# Reviewing a minibinder for an ArsR/SmtB family transcription factor

The binder covered a largely helical surface formed by the two ends of the target chain, where alanines and larger aliphatic side chains lay among charged residues. The target was an ArsR/SmtB family transcription factor from Alphaproteobacteria, and the binder was an 85-residue helical miniprotein. All structures were computed rather than measured, so every effect on binding is a prediction.

Target sequence: MRTPNHLVRELEADARAAADLLRVLANEHRLLVLCALRTGELSVGQLAERVGLSQSALSQHLARLRSDRIVSTRRQGQTIFYGIADPDALSLVEALAGVMQRRREGR

Starting binder: SSDFADKFIRYILKALRRYLERNDDEDDDYDFESENFINDVFREFIRIMANDDPEFASALSSLGLDDLRVIFAAVFKVLIRLAQS

This is the structural model for those sequences.
Amino acid sequence: MRTPNHLVRELEADARAAADLLRVLANEHRLLVLCALRTGELSVGQLAERVGLSQSALSQHLARLRSDRIVSTRRQGQTIFYGIADPDALSLVEALAGVMQRRREGR
Amino acid sequence: SSDFADKFIRYILKALRRYLERNDDEDDDYDFESENFINDVFREFIRIMANDDPEFASALSSLGLDDLRVIFAAVFKVLIRLAQS
Repeated sequence: MRTPNHLVRELEADARAAADLLRVLANEHRLLVLCALRTGELSVGQLAERVGLSQSALSQHLARLRSDRIVSTRRQGQTIFYGIADPDALSLVEALAGVMQRRREGR
Repeated sequence: SSDFADKFIRYILKALRRYLERNDDEDDDYDFESENFINDVFREFIRIMANDDPEFASALSSLGLDDLRVIFAAVFKVLIRLAQS
């Protein structure tokens, strides 16, 4: 059985989706938002405080992340919480955060 | 040159294809998520970039090999997960 040839064709078919995900994550503000969400859900107010963005800029980034299904929302009372919904996005953010931490520590 | 993300993905796929062509005998037992397999494909990725696209290789050179391997492995695992879903 030559499973690798089928795998390569599947990977090539998904190459655009993978590149699109990388492109979404290659924005400083969106990366900061996702880094803040790594450990759990946060409200818009908590996110704005953590990442230092205006409400308008944060809303635009959250709308993009939600439209691409990278984040999702949950309502609790009058508050809307955002969380990471895409496990592939979470995996990439974890790797990037690790690299950034090591570079800050002089590695 | 063009979009970094597009190039990164294309060179990963080229490296995988070339690695599998070299090892097409006894290839049905690959563990695509093992560190040994990923490291082998990563070495091919480095060789291909150095040969085929030295400008892109130069752009990546500031990361150091350890950090580049971490990013490569994370993206490679995403690609494998997408193909298997």

In the starting model, binder helix 1 ran along the target's N-terminal helix, with Ala5, Ile9, Leu13 and Leu16 facing the stretch from target Val8 to Leu22. Binder helix 5 reached both ends of the target, meeting Glu10 to Ala18 on one side and Asp88 to Arg102 on the other. Each design was made from, and compared with, the best one so far, called the reference. Substitutions always refer to the binder.

## Design 1

L13V, L16W and V78R together were predicted to impair binding severely. No reliable complex emerged, so the new contacts were unknown. In the reference, binder Leu13 had rested against target Leu11 and Glu12, Leu16 against Val8, and Val78 against Asp88 and Leu92. Shrinking, enlarging or charging these nonpolar side chains could each have spoiled the fit.

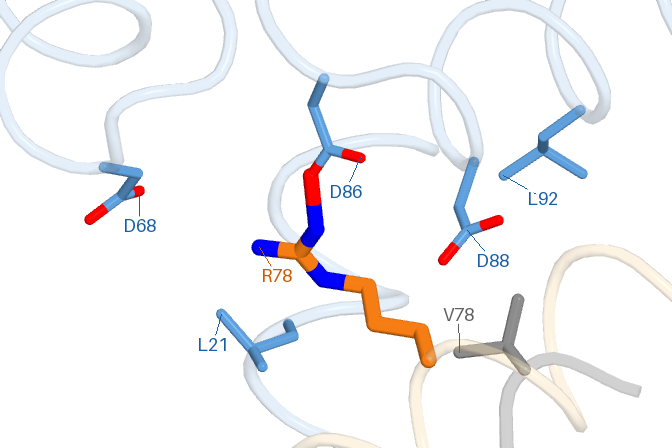
V78R near target Leu21, Asp86, Asp88 and Leu92, with the old side chain gray, the new one orange and target residues blue. In every panel, a dashed line is a polar contact in that particular model; the discussion ignores those that don't recur across predictions.

## Design 2

The combination of L13I, L20N and D27F was predicted to be neutral. Binder Ile13 kept leucine's contacts with target Leu11 and Glu12, as might be expected of an isomer, and Asn20 still met target Pro4. Phe27 in the binder's loop reached target Met1, and binder Leu16 picked up target Leu7, without evident benefit.

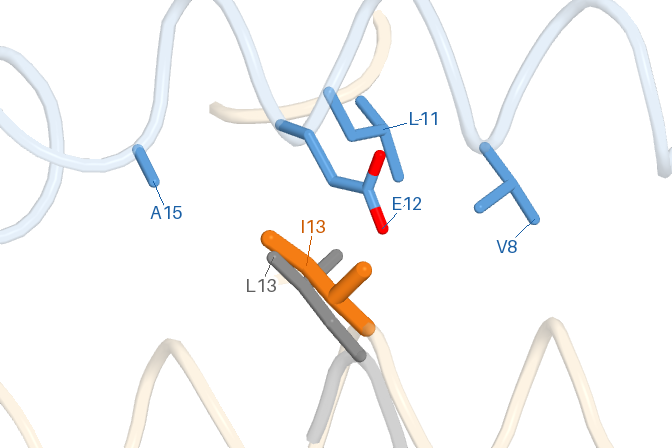
L13I beside target Val8, Leu11, Glu12 and Ala15.

## Design 3

With L13E, V70N and A74V, predicted affinity was lower. The binder could not be placed with confidence. A glutamate at position 13 would face target Leu11 and the like-charged Glu12, while Asn70 would put a polar amide against target Ala95. Val74 added bulk where alanine had only grazed target Leu92 and Ala95. Any of these might have contributed.

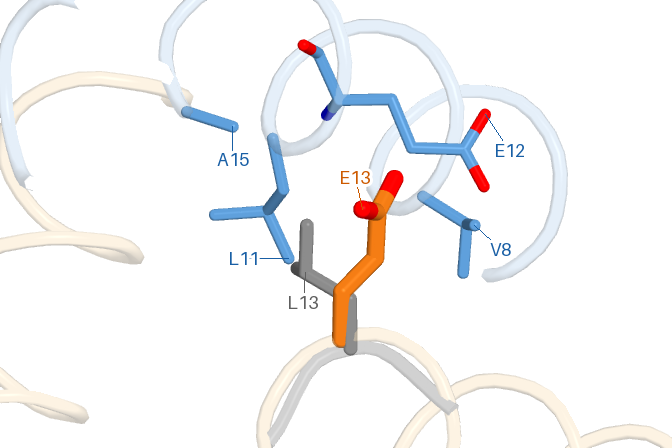
L13E laid onto the earlier design's pose, with target Val8, Leu11, Glu12 and Ala15.

## Design 4

D29E left predicted affinity essentially unchanged. This helix 2 position went from having no consistent partner to brushing target Met1. The salt bridge from binder Asp24 to target Arg2 disappeared, as did the contact of binder Arg17 with target Val8, suggesting that neither was essential.

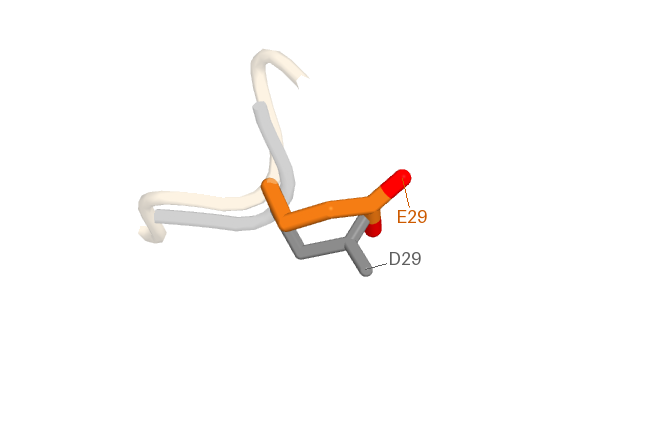
D29E, with no target residue close enough to be drawn.

## Design 5

D66E was predicted to be neutral. The longer acid in helix 5 came just within reach of target Arg102 but formed no salt bridge, despite the complementary charge. Binder Asp24 again lost its bridge to target Arg2 at no apparent cost.

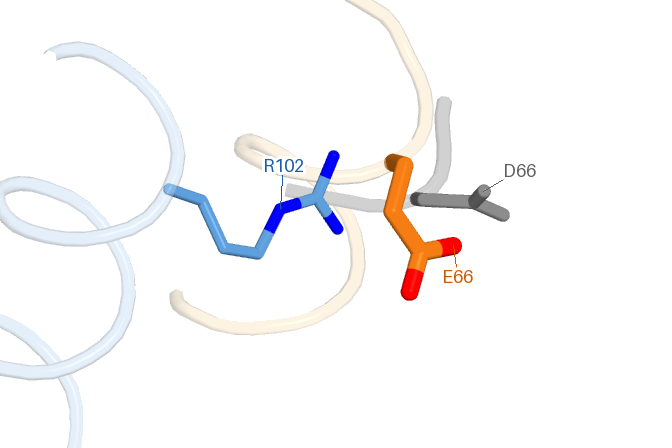
D66E near target Arg102.

## Design 6

L82R was predicted to improve binding greatly, and this design became the reference. Near the end of binder helix 5, leucine had lain against target Asp14, offering nothing to its charge. Arginine formed salt bridges with both Asp14 and Asp88, linking the target's two ends. Its long side chain and broad, positively charged guanidinium group probably suited the gap between these acids.

Neighboring binder Arg81 exchanged its bridge to target Asp88 for a hydrogen bond to Ser91, and binder Leu79 loosened from target Ala18. As the only substitution, L82R could be credited with the net gain.

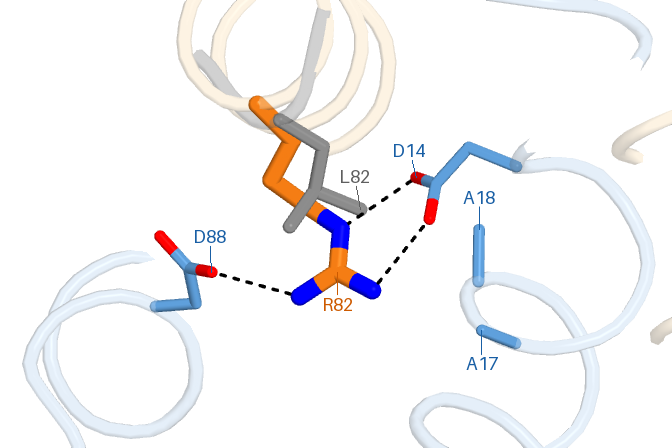
L82R among target Asp14, Ala17, Ala18 and Asp88.

## Design 7

V78Y made no appreciable difference to predicted binding. Binder Val78 had touched target Asp88 and Leu92, whereas tyrosine reached Leu21, Asp88 and Ala89. Binder Ala74 and Leu79 settled against target Leu92 and Ala18, respectively, but Arg82 lost its hold on target Asp88. The gains and losses may have cancelled, and valine was retained.

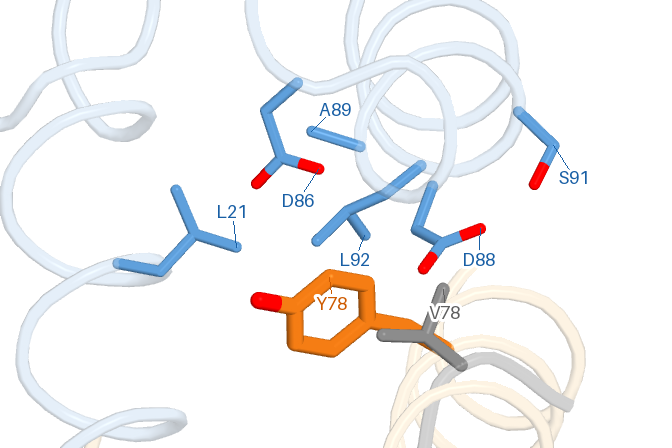
V78Y with target Leu21, Asp88, Ala89 and Leu92.

## Design 8

The design carrying D6G, R17N, I71N and R81G was a much poorer predicted binder. Its model gave no dependable binding arrangement. The replaced side chains had supplied salt bridges to target Arg23 and Glu12, nonpolar contact with Leu96 and Val99, and a hydrogen bond to Ser91, respectively. The glycines may also have destabilized the binder's helices, so no single cause could be assigned.

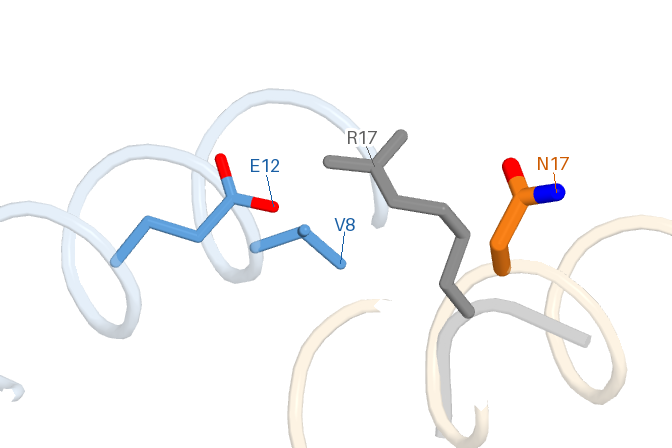
R17N laid onto the earlier design's pose, with target Val8 and Glu12.

## Design 9

F32W, S62K, V70A and L79I were jointly predicted to be deleterious. The local changes looked mild: binder Trp32 still met target Leu7, Ala70 still skimmed Ala95, and Lys62 gave up only a faint contact with Arg103. Binder Ile79 sat more closely against target Leu11 and Ala18. However, binder Arg82 lost its bridge to target Asp14 and Arg81 its hydrogen bond to Ser91, which may have outweighed that closer fit.

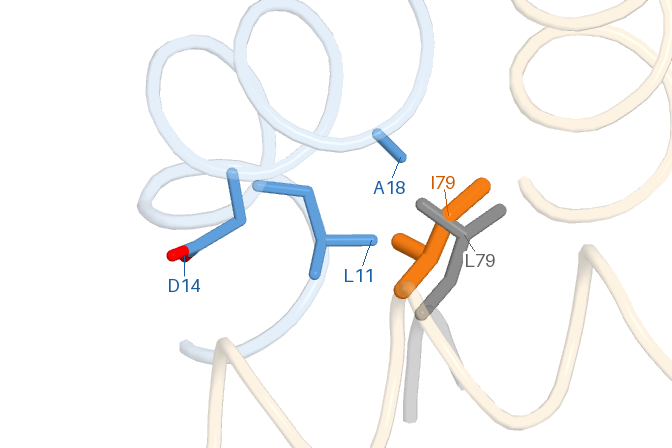
L79I beside target Leu11, Asp14 and Ala18.

## Design 10

Predicted affinity was far lower with R17E, R81E and R82K. The charge reversal at binder position 17 removed the salt bridge to target Glu12. Binder Glu81 lost the hydrogen bond to target Ser91 and placed a negative charge near Asp88. Binder Lys82 still bridged to target Asp88, but touched Asp14 without pairing with it. Poorer charge complementarity was a likely explanation, although the substitutions were not separated.

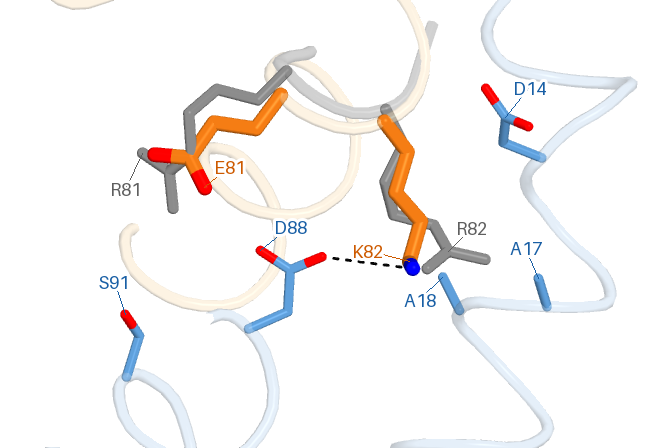
R82K and R81E near target Asp14, Asp88 and Ser91.

## Design 11

Together, A5I, D6Y, V78I and R82K were predicted to be strongly deleterious. Binder Ile5 shifted from target Ala19 toward Arg23 and Ala26, Tyr6 lost the salt bridge to Arg23, and the unchanged Ile9 lost Ala15. Binder Ile78 kept valine's partners.

Binder Lys82 again paired only with target Asp88, suggesting that its compact amino group could not span the acids as arginine had. The disturbance along helix 1 may have mattered as well.

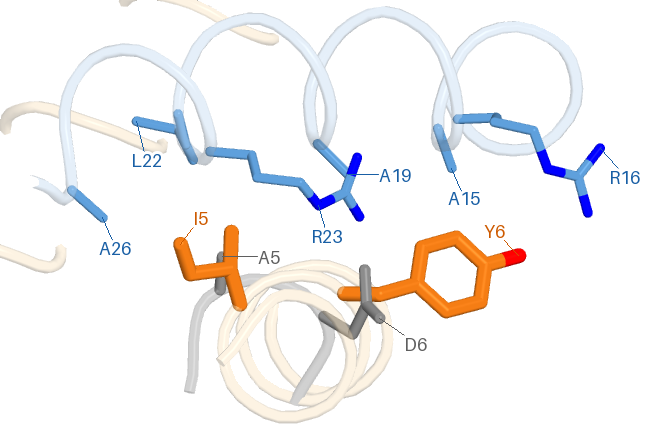
A5I and D6Y facing target Ala19, Leu22, Arg23 and Ala26.

## Design 12

D24G, D27V, D28G and Y30E gave a better predicted binder, which became the reference. These positions lay in the loop after helix 1 and at the start of helix 2. Binder Gly24 and Val27 made only glancing contact with target Pro4, Gly28 had no lasting partner, and Glu30 lost tyrosine's contact with Pro4. The contacts did not explain the gain; a more flexible loop with less crowded negative charge was one possibility.

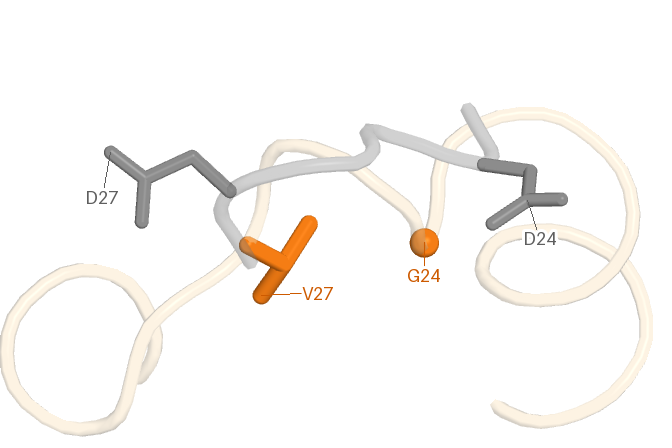
D24G and D27V, with no target residue near enough to be drawn.

## Design 13

I9V, L13I and F37V were predicted to improve binding, and all were carried into the new reference. Binder Val9 kept target Ala15, Ala18 and Ala19, Ile13 kept Leu11 and Glu12, and position 37 in helix 3 remained off the interface.

The differences appeared in helix 5, where binder Val75 gained target Leu22 and Ile80 moved from target Leu11 to Leu7. The smaller side chains may have let the helices settle differently. L13I had also appeared in the neutral design 2, and none of these substitutions was tested alone.

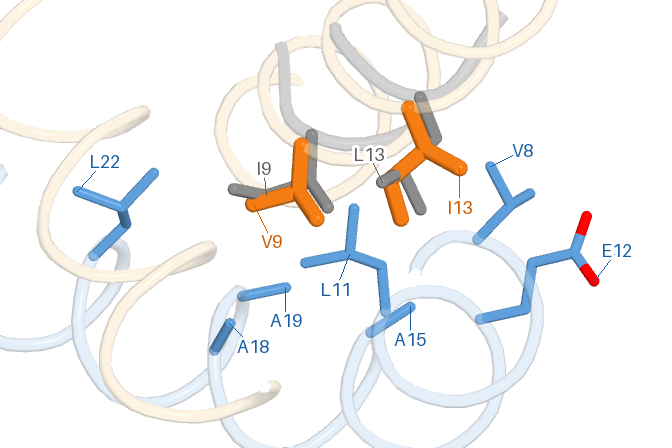
I9V and L13I along target Leu11, Glu12, Ala15, Ala18 and Ala19.

## Design 14

The set S2A, D6N, N23K and V75G was predicted to impair binding. Binder Ala2 preserved the backbone hydrogen bond to target Arg23, Asn6 also hydrogen-bonded to Arg23, and Lys23 stayed clear of the target. The evident loss was at binder position 75, where valine had nestled against target Leu22 and Leu92 and glycine scarcely reached Leu92. Removing this nonpolar side chain from a helix was a plausible, though unisolated, cause.

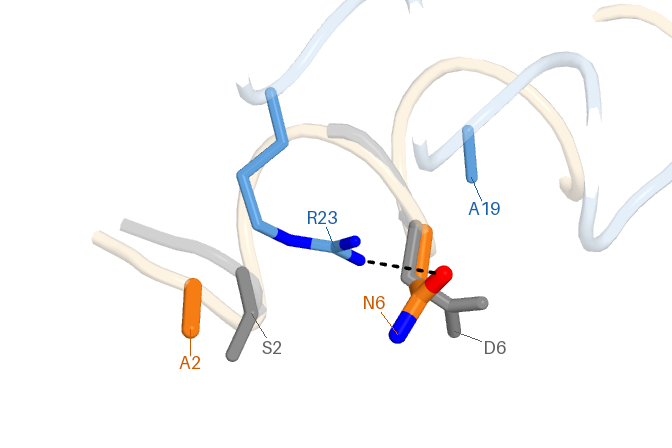
D6N and S2A near target Ala19 and Arg23.

## Design 15

R17Q, L20A, D67N and A83L produced a far poorer predicted binder. Binder Gln17 lost the salt bridge to target Glu12, and Asn67 traded bridges to target Arg102 and Arg103 for a hydrogen bond to Arg102. Binder Ala20 met target Pro4, and the larger Leu83 added target Leu7.

Elsewhere, binder Arg82 switched from target Asp14 to Asp86, while Val75 and Ile80 lost target Leu22 and Leu7. The added nonpolar contacts apparently could not offset these losses.

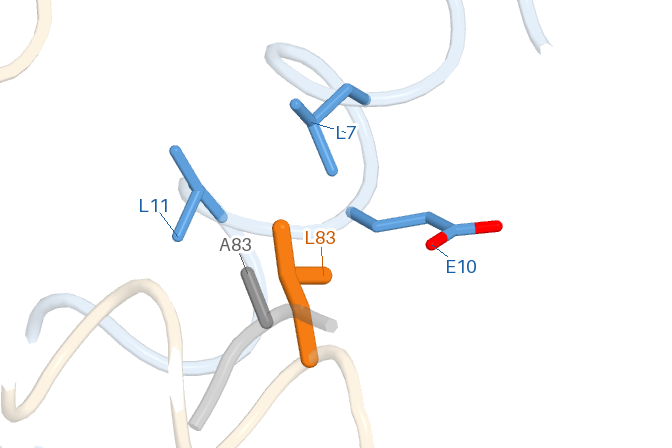
A83L against target Leu7, Glu10 and Leu11.

## Design 16

Predicted affinity stayed about the same with L63M. This helix 4 residue hydrogen-bonded to target Arg103 through its backbone both before and after, which probably explained why a similar side chain made little difference.

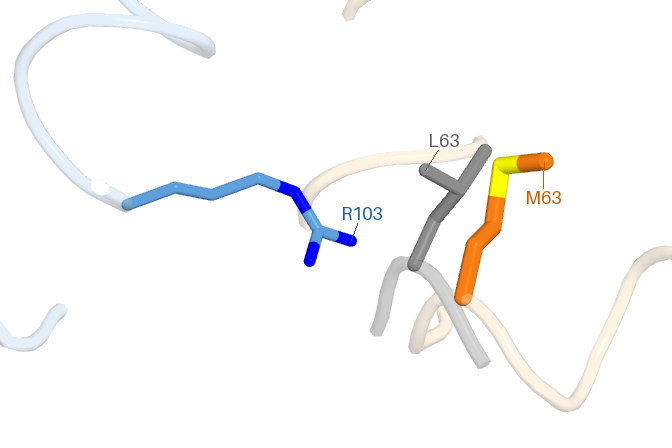
L63M near target Arg103.

## Design 17

D29E, now on the later reference, was predicted to be neutral. Binder Glu29 came to lie against target Arg2 without forming a salt bridge, while binder Val75 lost target Leu22. As in design 4, reaching toward the target's N terminus brought no net benefit.

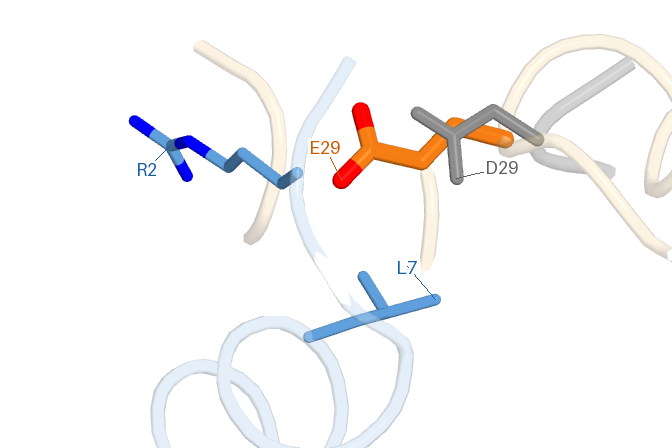
D29E with target Arg2 and Leu7.

## The final design

The best overall was design 13, which combined L82R, D24G, D27V, D28G, Y30E, I9V, L13I and F37V. Its predicted affinity was far higher than that of the starting binder, and its interface was modeled with confidence.

Final binder: SSDFADKFVRYIIKALRRYLERNGDEVGDEDFESENVINDVFREFIRIMANDDPEFASALSSLGLDDLRVIFAAVFKVLIRRAQS

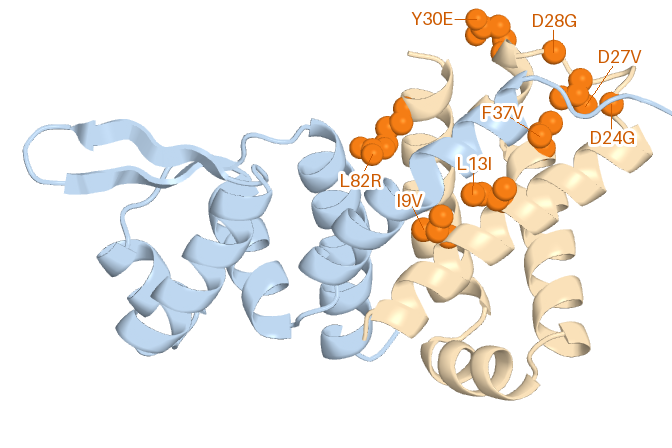
The final complex, with the target pale blue, the binder pale orange and side chains that differ from the start as orange spheres.

## What this target wants from a binder

The predictions most clearly favored arginine at binder position 82, between target Asp14 and Asp88. Every design that lost its Asp14 salt bridge was a poorer predicted binder, though each carried several substitutions. Grouped changes also supported Arg17 opposite target Glu12, Arg81 beside Asp88 and Ser91, and Asp67 opposite Arg102 and Arg103.

Between these charges, the models favored modest aliphatic side chains. On binder helix 1, Ala5 and Val9 covered the target's alanine-rich stretch, and leucine or isoleucine at 13 met Leu11. On helix 5, Val70 and Ile71 lay by target Val99, and Val75 by Leu22 and Leu92. Position 78 accepted tyrosine without gain, and extra contact with the target's first residues offered little.

The combinations to avoid, by these predictions, put polar or charged residues at binder positions 13, 70, 71 or 78, glycine at 75, or lysine at 82, or neutralized or reversed the charges at 17, 67 and 81.